# Designing a minibinder against a ribonuclease P protein

The target was the ribonuclease P protein component from Bdellovibrionota.

Target sequence: MSSKGKLSFPPSARIRRKAEFERVQSLGKRHASTHFVILFAPAPAGESRLGTIISKKVDKRAARRNRLRRRLREIFRSNRAKLTKIVDLVIIARREATELEFCEVEQELNRSLLKIRLLETV

Starting binder sequence: GFELILSPKKGIVTGKSKDPNAIITEVIAEIKDGKIHVSLKDKDGNITKASFPEEPNVFPILRVQGKNILIFIEKDENGNYHITIGEVELEQ

Predicted starting complex, target first:
Amino acid sequence: MSSKGKLSFPPSARIRRKAEFERVQSLGKRHASTHFVILFAPAPAGESRLGTIISKKVDKRAARRNRLRRRLREIFRSNRAKLTKIVDLVIIARREATELEFCEVEQELNRSLLKIRLLETV
Amino acid sequence: GFELILSPKKGIVTGKSKDPNAIITEVIAEIKDGKIHVSLKDKDGNITKASFPEEPNVFPILRVQGKNILIFIEKDENGNYHITIGEVELEQ
């Protein structure tokens, strides 16, 4: 037996509609770290999905905000199959999040995911 | 956007935008009845209100003038609430 697509992140796994963000915000749990706030709720579609919220106040440069979105998607892609629960996960960037190096973003998010038990040490 | 510091002792803070193109021109944040109340006045004079528990990390998304507005509430080391209000993009 083999599995395929364990690191896949299809377009359907992106949270894009305002109503979907509002659902996670109203029903979900919250965890804050220095540069991110993570919201999460059970995923209605039966697969884990990612939404990102980056304010122009965090960084006025669209290219920098888009780079952070790509980094968040990559980190989610690499963790998606390892999540302990199937969740809608919303990551809200806080001040200076666009200034972090990739490894700093990854370390901070992984620590948060461990604390909220969406990842576990093996 | 806005950055306001709300002291529990004073219980209220206001801010006005210096940007002539801002969709939100004034903000009032007030501690009342154990909640933080935020009023956002837009460029047409319409007011959008929200209220939050008196605690950090409350992040509602509001719709003002067709834009999505996020409100952060953090408590600083002096016990004051640092309230950040700004337009956000929900899409790539």
């Amino acid at each position: 037996m083999s599995s395929k697509g364990k690191l896949s992140f299809p377009p359907s796994a992106r949270i894009r509609r305002k109503a979907e963000f509002e659902r996670v915000q109203s029903l979900g749990k919250r965890h804050a770290s220095t540069h991110f706030v993570i919201l999460f709720a059970p995923a209605p579609a039966g697969e884990s999905r990612l939404g990102t919220i980056i304010s122009k106040k965090v960084d006025k440069r669209a290219a920098r905000r888009n780079r952070l979105r790509r980094r968040l998607r990559e980190i989610f892609r690499s963790n998606r199959a390892k999540l302990t629960k199937i969740v809608d996960l919303v990551i809200i960037a806080r001040r200076e999040a666009t200034e972090l190096e990739f490894c700093e973003v990854e370390q901070e998010l992984n620590r948060s995911l461990l604390k909220i038990r969406l990842l576990e040490t093996v | 956007g806005f950055e306001l510091i709300l002291s529990p002792k004073k219980g209220i803070v206001t801010g006005k935008s210096k940007d002539p193109n801002a969709i939100i021109t004034e903000v009032i944040a007030e501690i009342k009845d154990g909640k933080i109340h935020v009023s956002l006045k837009d460029k047409d004079g319409n007011i959008t209100k929200a209220s939050f528990p008196e605690e950090p990390n409350v992040f509602p998304i509001l719709r003002v003038q067709g834009k999505n507005i996020l409100i952060f509430i953090e408590k600083d080391e002096n016990g004051n609430y640092h309230i950040t209000i700004g337009e956000v993009e929900l899409e790539q």

All structures and outcomes described here were predicted by computation, not measured in the laboratory.

## The C-terminal loop and the hydrophobic contacts

The first design carried E89D and outperformed the starting binder in silico. Glu89, in the binder's C-terminal loop, had formed salt bridges with target Arg65 and Arg69, whereas the shorter Asp89 kept the negative charge but only grazed Arg69. These contacts did not explain the gain. E89D was carried forward, and this design became the running best.

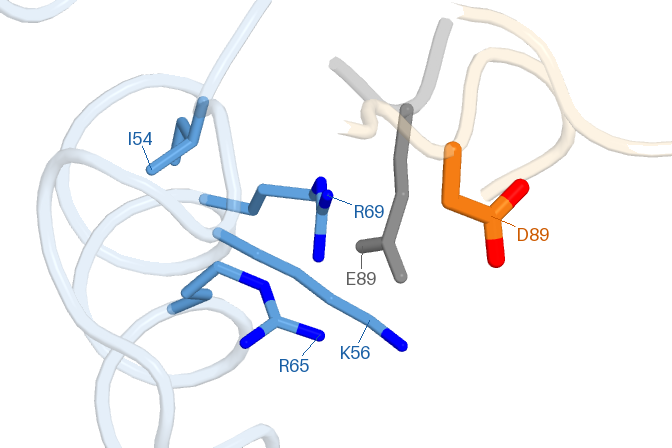
E89D near target Lys56, Arg65 and Arg69, with the old side chain in gray, the new one in orange and target residues in blue. Each close-up shows one of several predicted models, with close polar atoms joined by dashes; the text follows the consensus of the predictions, so the two can differ.

K10E and N57Y together performed on a par with the running best in silico, and neither was retained. Binder loop position 10 made no lasting contact as either lysine or glutamate. On strand 6, Asn57 had rested against target Arg30, while Tyr57 made a backbone hydrogen bond to it and reached Ala32 and Val37. The ring covered more nonpolar surface, but the pair brought no net benefit.

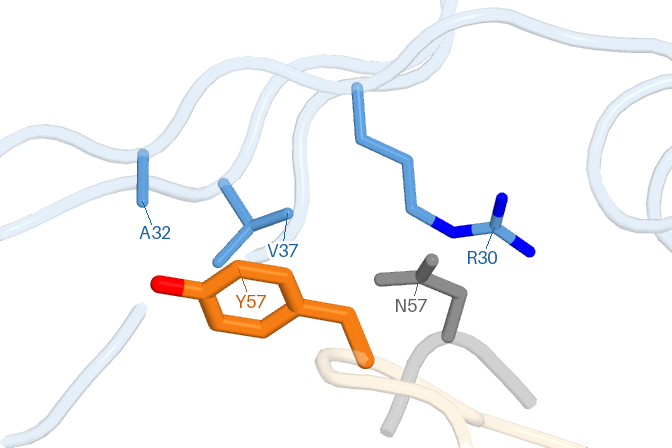
N57Y beside target Arg30, Ala32 and Val37.

Combining I61S with L90E was expected to reduce affinity sharply. Binder Ile61, on strand 6, had packed against target Lys18, and Leu90, in the C-terminal loop, against Lys18 and Phe21. With polar side chains at both positions, the binder could not be placed reliably. Loss of nonpolar cover for this target helix was a likely cause, although the edits were not tested separately.

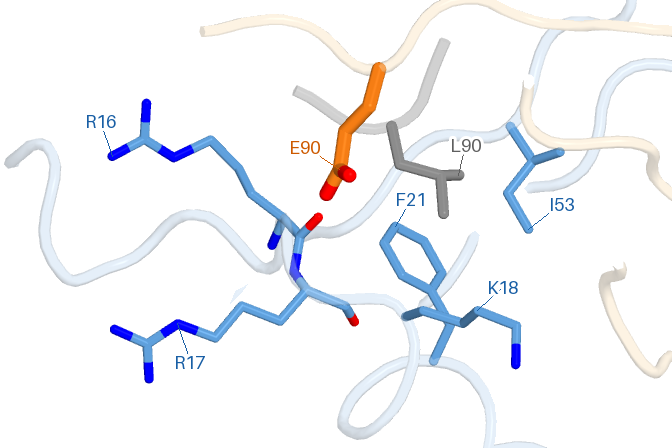
L90E, with the variant laid onto the earlier design's pose, near target Lys18, Phe21 and Ile53.

L70Q underperformed the running best in silico by a wide margin. Leu70, on binder strand 7, had lain against target Ile53, and the glutamine variant yielded no trustworthy model of the complex. An amide is costly to bury without hydrogen-bond partners, which suggested that this position needed a hydrophobic side chain.

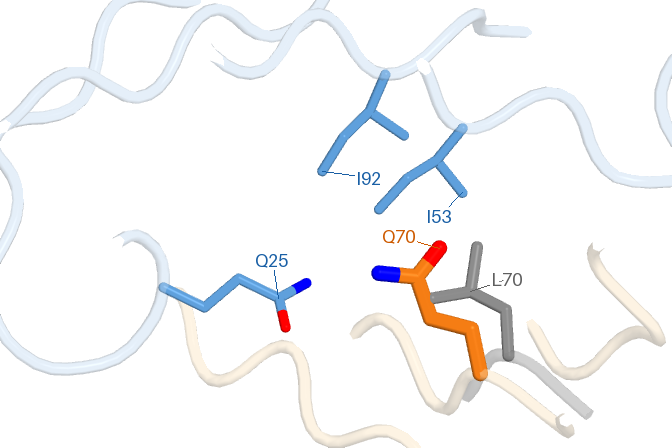
L70Q near target Gln25, Ile53 and Ile92.

## The N-terminus and the face of the sheet

G1A was expected to reduce affinity. The binder's first residue only brushed target Lys57, whether glycine or alanine, but elsewhere binder Phe59 lost its packing against target Val37. The added methyl group may have shifted the fit, though the local contacts did not show how.

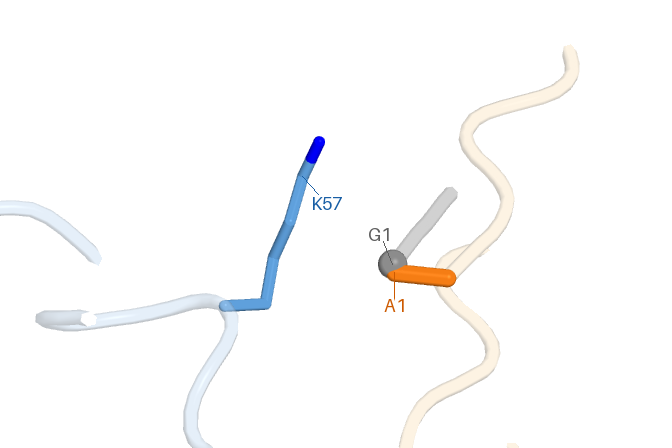
G1A beside target Lys57.

The next design paired N57Y with L70F and outperformed the running best in silico. Where Asn57 had touched only target Arg30, Tyr57 packed against Arg30, Ala32 and Val37 and made a backbone hydrogen bond to Arg30. Phe70 kept the leucine's contact with target Ile53 and extended to Ile92, while binder Glu3 stopped packing against target Lys57.

Both rings plausibly covered the nonpolar face of the target's sheet more fully. The earlier neutral result with N57Y hinted that Phe70 mattered, but L70F was never tested alone. Both edits joined E89D in the new running best.

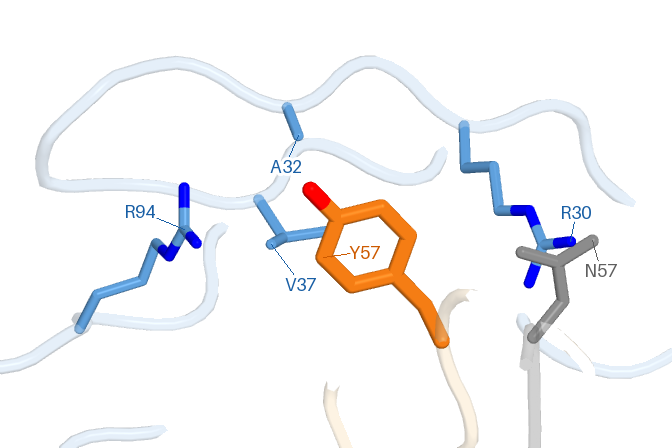
N57Y among target Arg30, Ala32, Val37 and Arg94.

With R63P, the design underperformed in silico. Arginine and proline at this position on binder strand 6 each made only glancing contact with target Lys18, so direct contacts offered no explanation. Proline lacks a backbone amide hydrogen and may have distorted the strand.

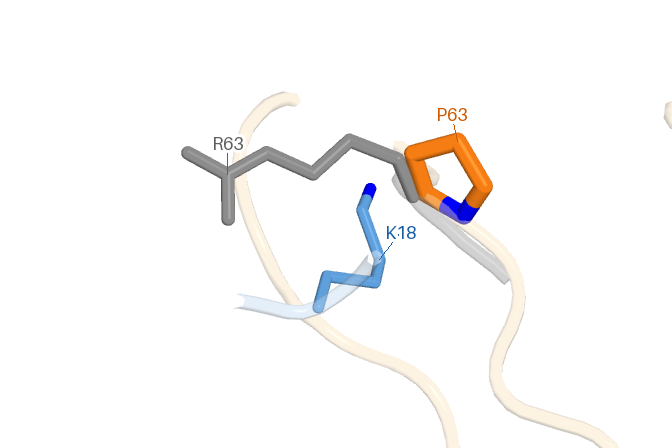
R63P near target Lys18.

G86S, on binder strand 8, was expected to reduce affinity. Gly86 had skimmed target Ser55 and Lys57, whereas Ser86 hydrogen-bonded to Ser55 and packed against Lys57. Binder Ile61 also gained a backbone hydrogen bond to target Lys18, but binder Val88 and Phe72 lost their packing against target Ile53 and Arg94, respectively. Even a small side chain here may have displaced neighboring contacts worth more than the new bonds.

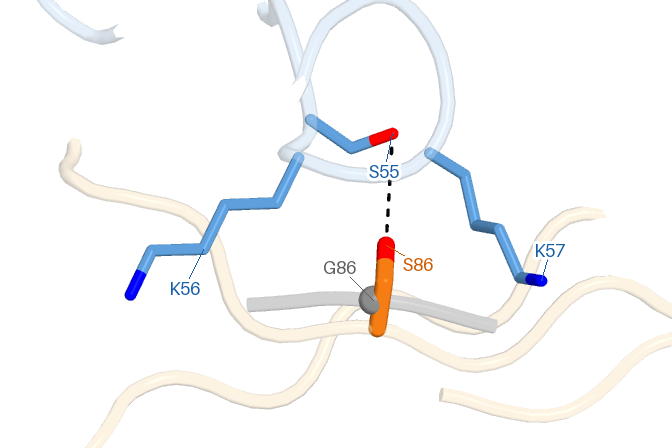
G86S beside target Ser55, Lys56 and Lys57.

A design with E3K and D89Y underperformed heavily in silico. On binder strand 1, Lys3 packed against target Lys57, which Glu3 had only grazed. Tyr89 packed against and hydrogen-bonded to target Lys56, replacing the aspartate's faint contact with Arg69. Binder Ile61 gained its backbone bond to target Lys18, but Phe59 lost its backbone bond to target Gln25 and Phe72 left target Arg94. Removing acidic residues opposite a basic surface may have hurt, though neither edit could be singled out.

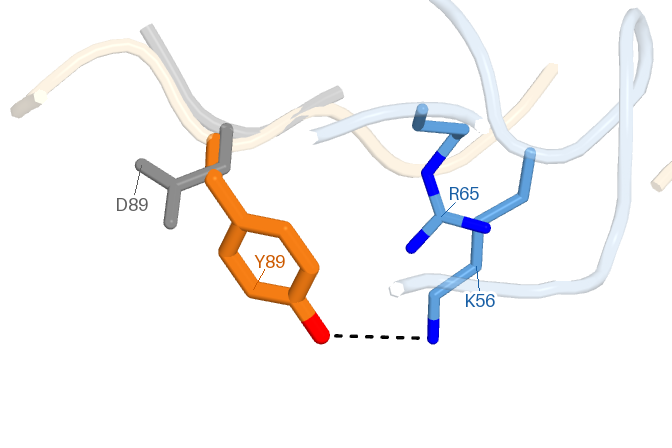
D89Y near target Lys56 and Arg65.

## Strand 4 and the region around target Arg30

K41R left the expected affinity essentially unchanged and was not kept. Neither lysine nor arginine at this site on binder strand 4 made a persistent contact with the target, as befitted a charge-preserving swap away from the interface.

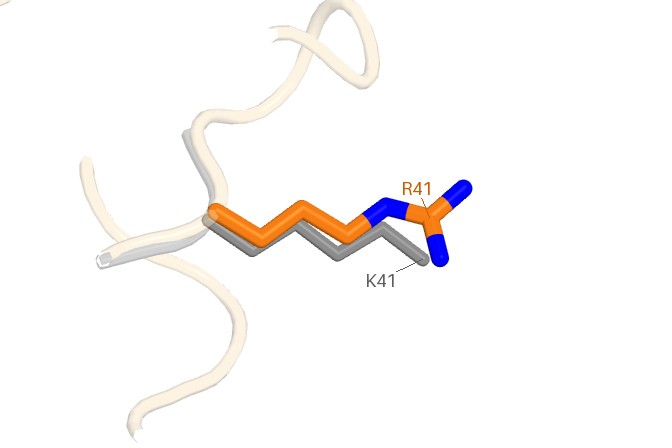
K41R, with no target residue close enough to be drawn.

Y57H with L62K was expected to reduce affinity greatly. Binder His57 still packed against target Arg30 but lacked the tyrosine's backbone hydrogen bond and its reach to Ala32 and Val37. Neither Leu62 nor Lys62, also on strand 6, did more than brush target Lys18. Binder Ile61 gained its bond to Lys18, while Phe72 came off target Arg94. The smaller ring, the added positive charge or both could have been responsible.

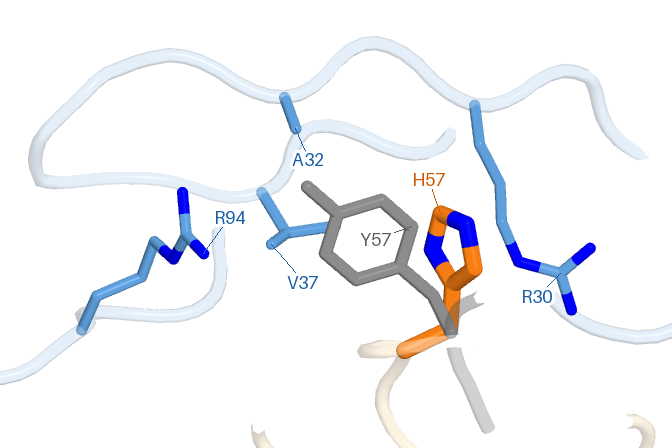
Y57H near target Arg30, Ala32, Val37 and Arg94.

E3D and Y57D together also underperformed markedly in silico. Binder Asp3 formed salt bridges with target Lys57 and Arg95, where Glu3 had made little contact. Asp57, however, gave up the tyrosine's packing and hydrogen bond and only skimmed target Gln25 and Arg30. Binder Phe59 traded target Leu39 for Arg30, Phe72 left target Arg94, and Ile61 again bonded to target Lys18. The result suggested that complementary charge could not replace nonpolar packing.

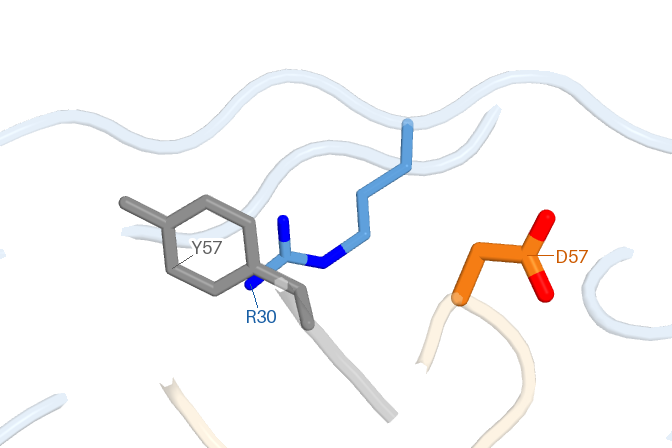
Y57D near target Arg30, with the old binder laid onto the new pose.

E55D, in a binder loop, matched the running best in silico and was not adopted. Asp55 formed a salt bridge with target Arg30, which Glu55 had scarcely reached. Binder Ile61 gained its bond to target Lys18, and Phe72 packed against target Ile92. The salt bridge may have added little because charges at an interface's edge are already well satisfied by water.

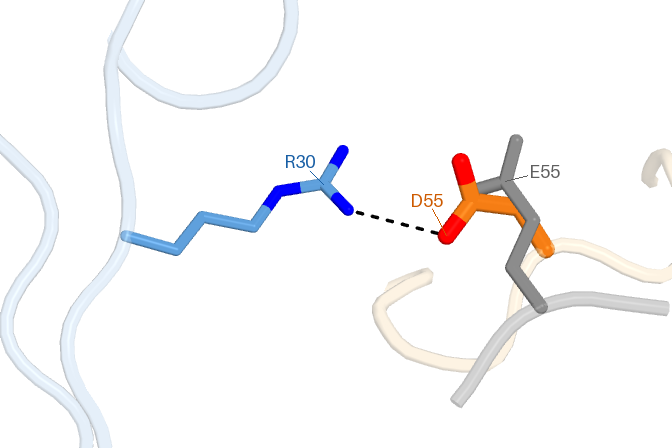
E55D beside target Arg30.

## Strand 6 and the target helix

P60S was expected to enhance affinity substantially. Pro60, on binder strand 6, had made no stable target contact, and Ser60 only grazed target Glu22. The larger changes lay nearby: binder Phe59 gained packing against target Phe21, Ile61 a backbone hydrogen bond to Lys18, and Phe72 packing against Ile92. Meanwhile, Phe72 lost target Arg94 and Val88 lost target Ile53.

Removing proline probably let the strand settle against the target helix. The Ile61 bond alone was an unlikely explanation, having also appeared in designs that did not improve. P60S was carried forward into the new running best.

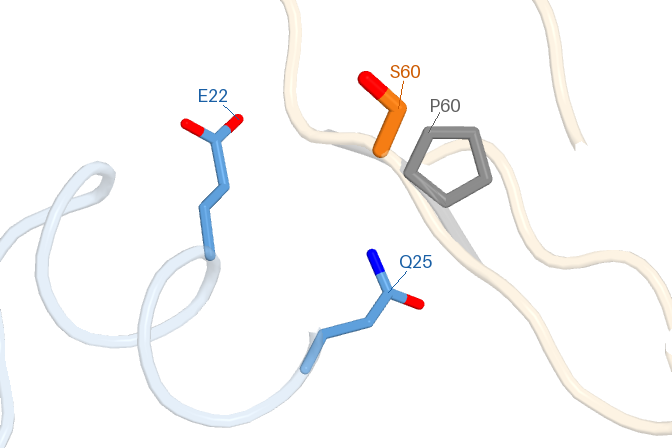
P60S near target Glu22 and Gln25.

The design combining I61Y and E87D underperformed severely in silico. Binder Ile61 had packed against target Lys18 and Phe21 alongside its backbone bond. Glu87, on strand 8, had held target Lys56 through packing, a salt bridge and a hydrogen bond between their backbones. The variant had no dependable bound arrangement. Tyrosine may have crowded the helix, or aspartate may have been too short to engage Lys56.

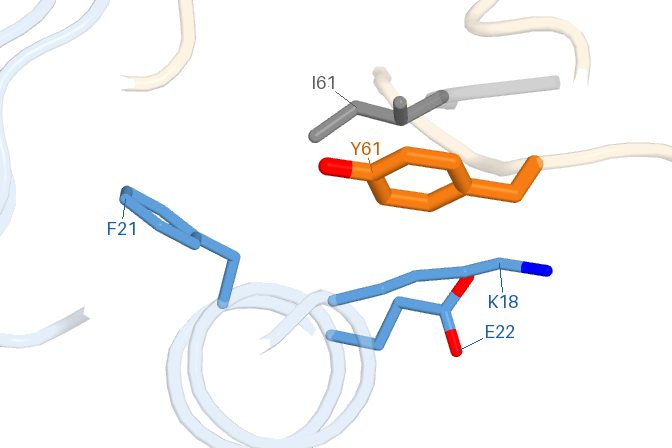
I61Y near target Lys18, Phe21 and Glu22.

On its own, I61V was expected to reduce affinity. Binder Val61 preserved the backbone bond and packing with target Lys18 but no longer reached Phe21. Valine is one carbon shorter than isoleucine, so this edit pointed to the value of nonpolar contact with that ring.

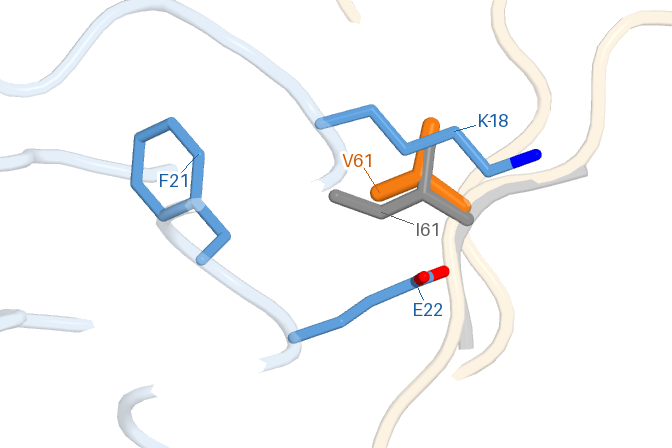
I61V beside target Lys18, Phe21 and Glu22.

## Strand 7 and the basic rim

E74P with Q92G underperformed the running best in silico. On binder strand 7, Pro74 only brushed target Arg94, with which Glu74 had formed a salt bridge. At the binder's C-terminus, Gly92 exchanged the glutamine's packing against target Arg69 for a backbone hydrogen bond to Arg73. Binder Glu55 gained a salt bridge with target Arg30, while Tyr57 lost its bond to Arg30 and gained packing against Arg94. Strand distortion by proline and lost terminal packing were both plausible causes.

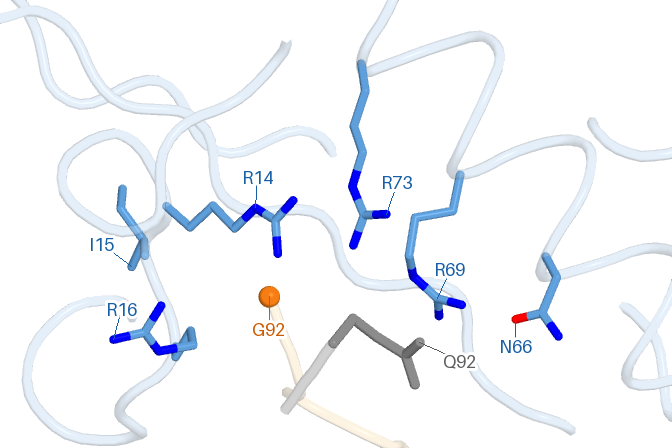
Q92G near target Arg14, Asn66, Arg69 and Arg73.

For F72W, the expected affinity stayed about level, and the edit was not kept. Tryptophan on binder strand 7 packed against target Val37 and Ile92 just as phenylalanine had, and binder Phe59 added a contact with target Glu22. The site apparently accommodated a larger ring without rewarding it.

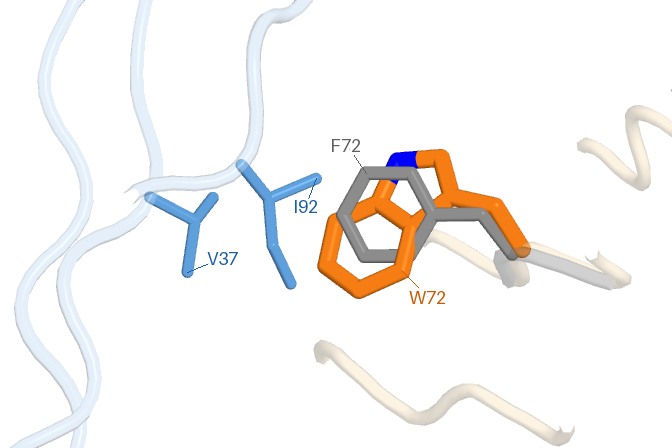
F72W against target Val37 and Ile92.

E3R and E74S together performed comparably to the running best in silico, which therefore stood. Binder Glu3 had packed against target Lys57 and formed a salt bridge with Arg95. Arg3 packed against both, bringing like charges close together. Ser74 lost the glutamate's salt bridge to target Arg94 and only skimmed it. These salt bridges thus seemed dispensable, and charge alone was unlikely to explain the earlier losses involving binder positions 3 and 74.

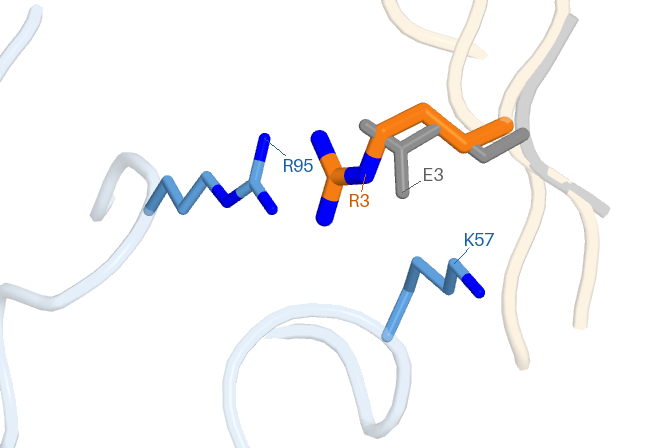
E3R beside target Lys57 and Arg95.

## What the predictions favor

The best design overall carried E89D, N57Y, L70F and P60S. It outperformed the starting binder in silico by a large margin, and its interface was predicted with confidence.

Final binder sequence: GFELILSPKKGIVTGKSKDPNAIITEVIAEIKDGKIHVSLKDKDGNITKASFPEEPYVFSILRVQGKNIFIFIEKDENGNYHITIGEVDLEQ

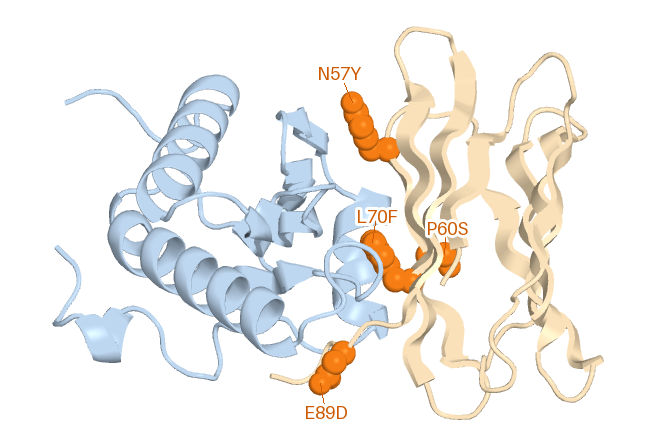
The whole final complex, with the target in pale blue, the binder in pale orange and side chains that differ from the start as orange spheres.

The predictions favored aromatic cover for the target's sheet: binder Tyr57 over target Ala32 and Val37, Phe70 over Ile53 and Ile92, and phenylalanine or tryptophan at binder position 72 over Val37 and Ile92. Binder Phe59 spanned sheet and helix, contacting target Phe21, Gln25, Leu39, Ile53 and Ile92. Against target Lys18 and Phe21, the favored design used aliphatic Ile61 and Leu90, with isoleucine preferred to valine.

Around this core, the models favored serine over proline at binder position 60, glycine at 1 and 86, and aspartate at 89. Binder Glu87 stayed paired with target Lys56, though its contribution was never isolated. Salt bridges from binder positions 3, 55 and 74 appeared to matter little.

The changes to avoid, on these predictions, were proline at the strand positions tested, a polar residue at binder position 70, and edits that gave up nonpolar packing at 57, 61 or 90. Although the target's surface was rich in positive charge, the predictions favored close hydrophobic fit over additional salt bridges.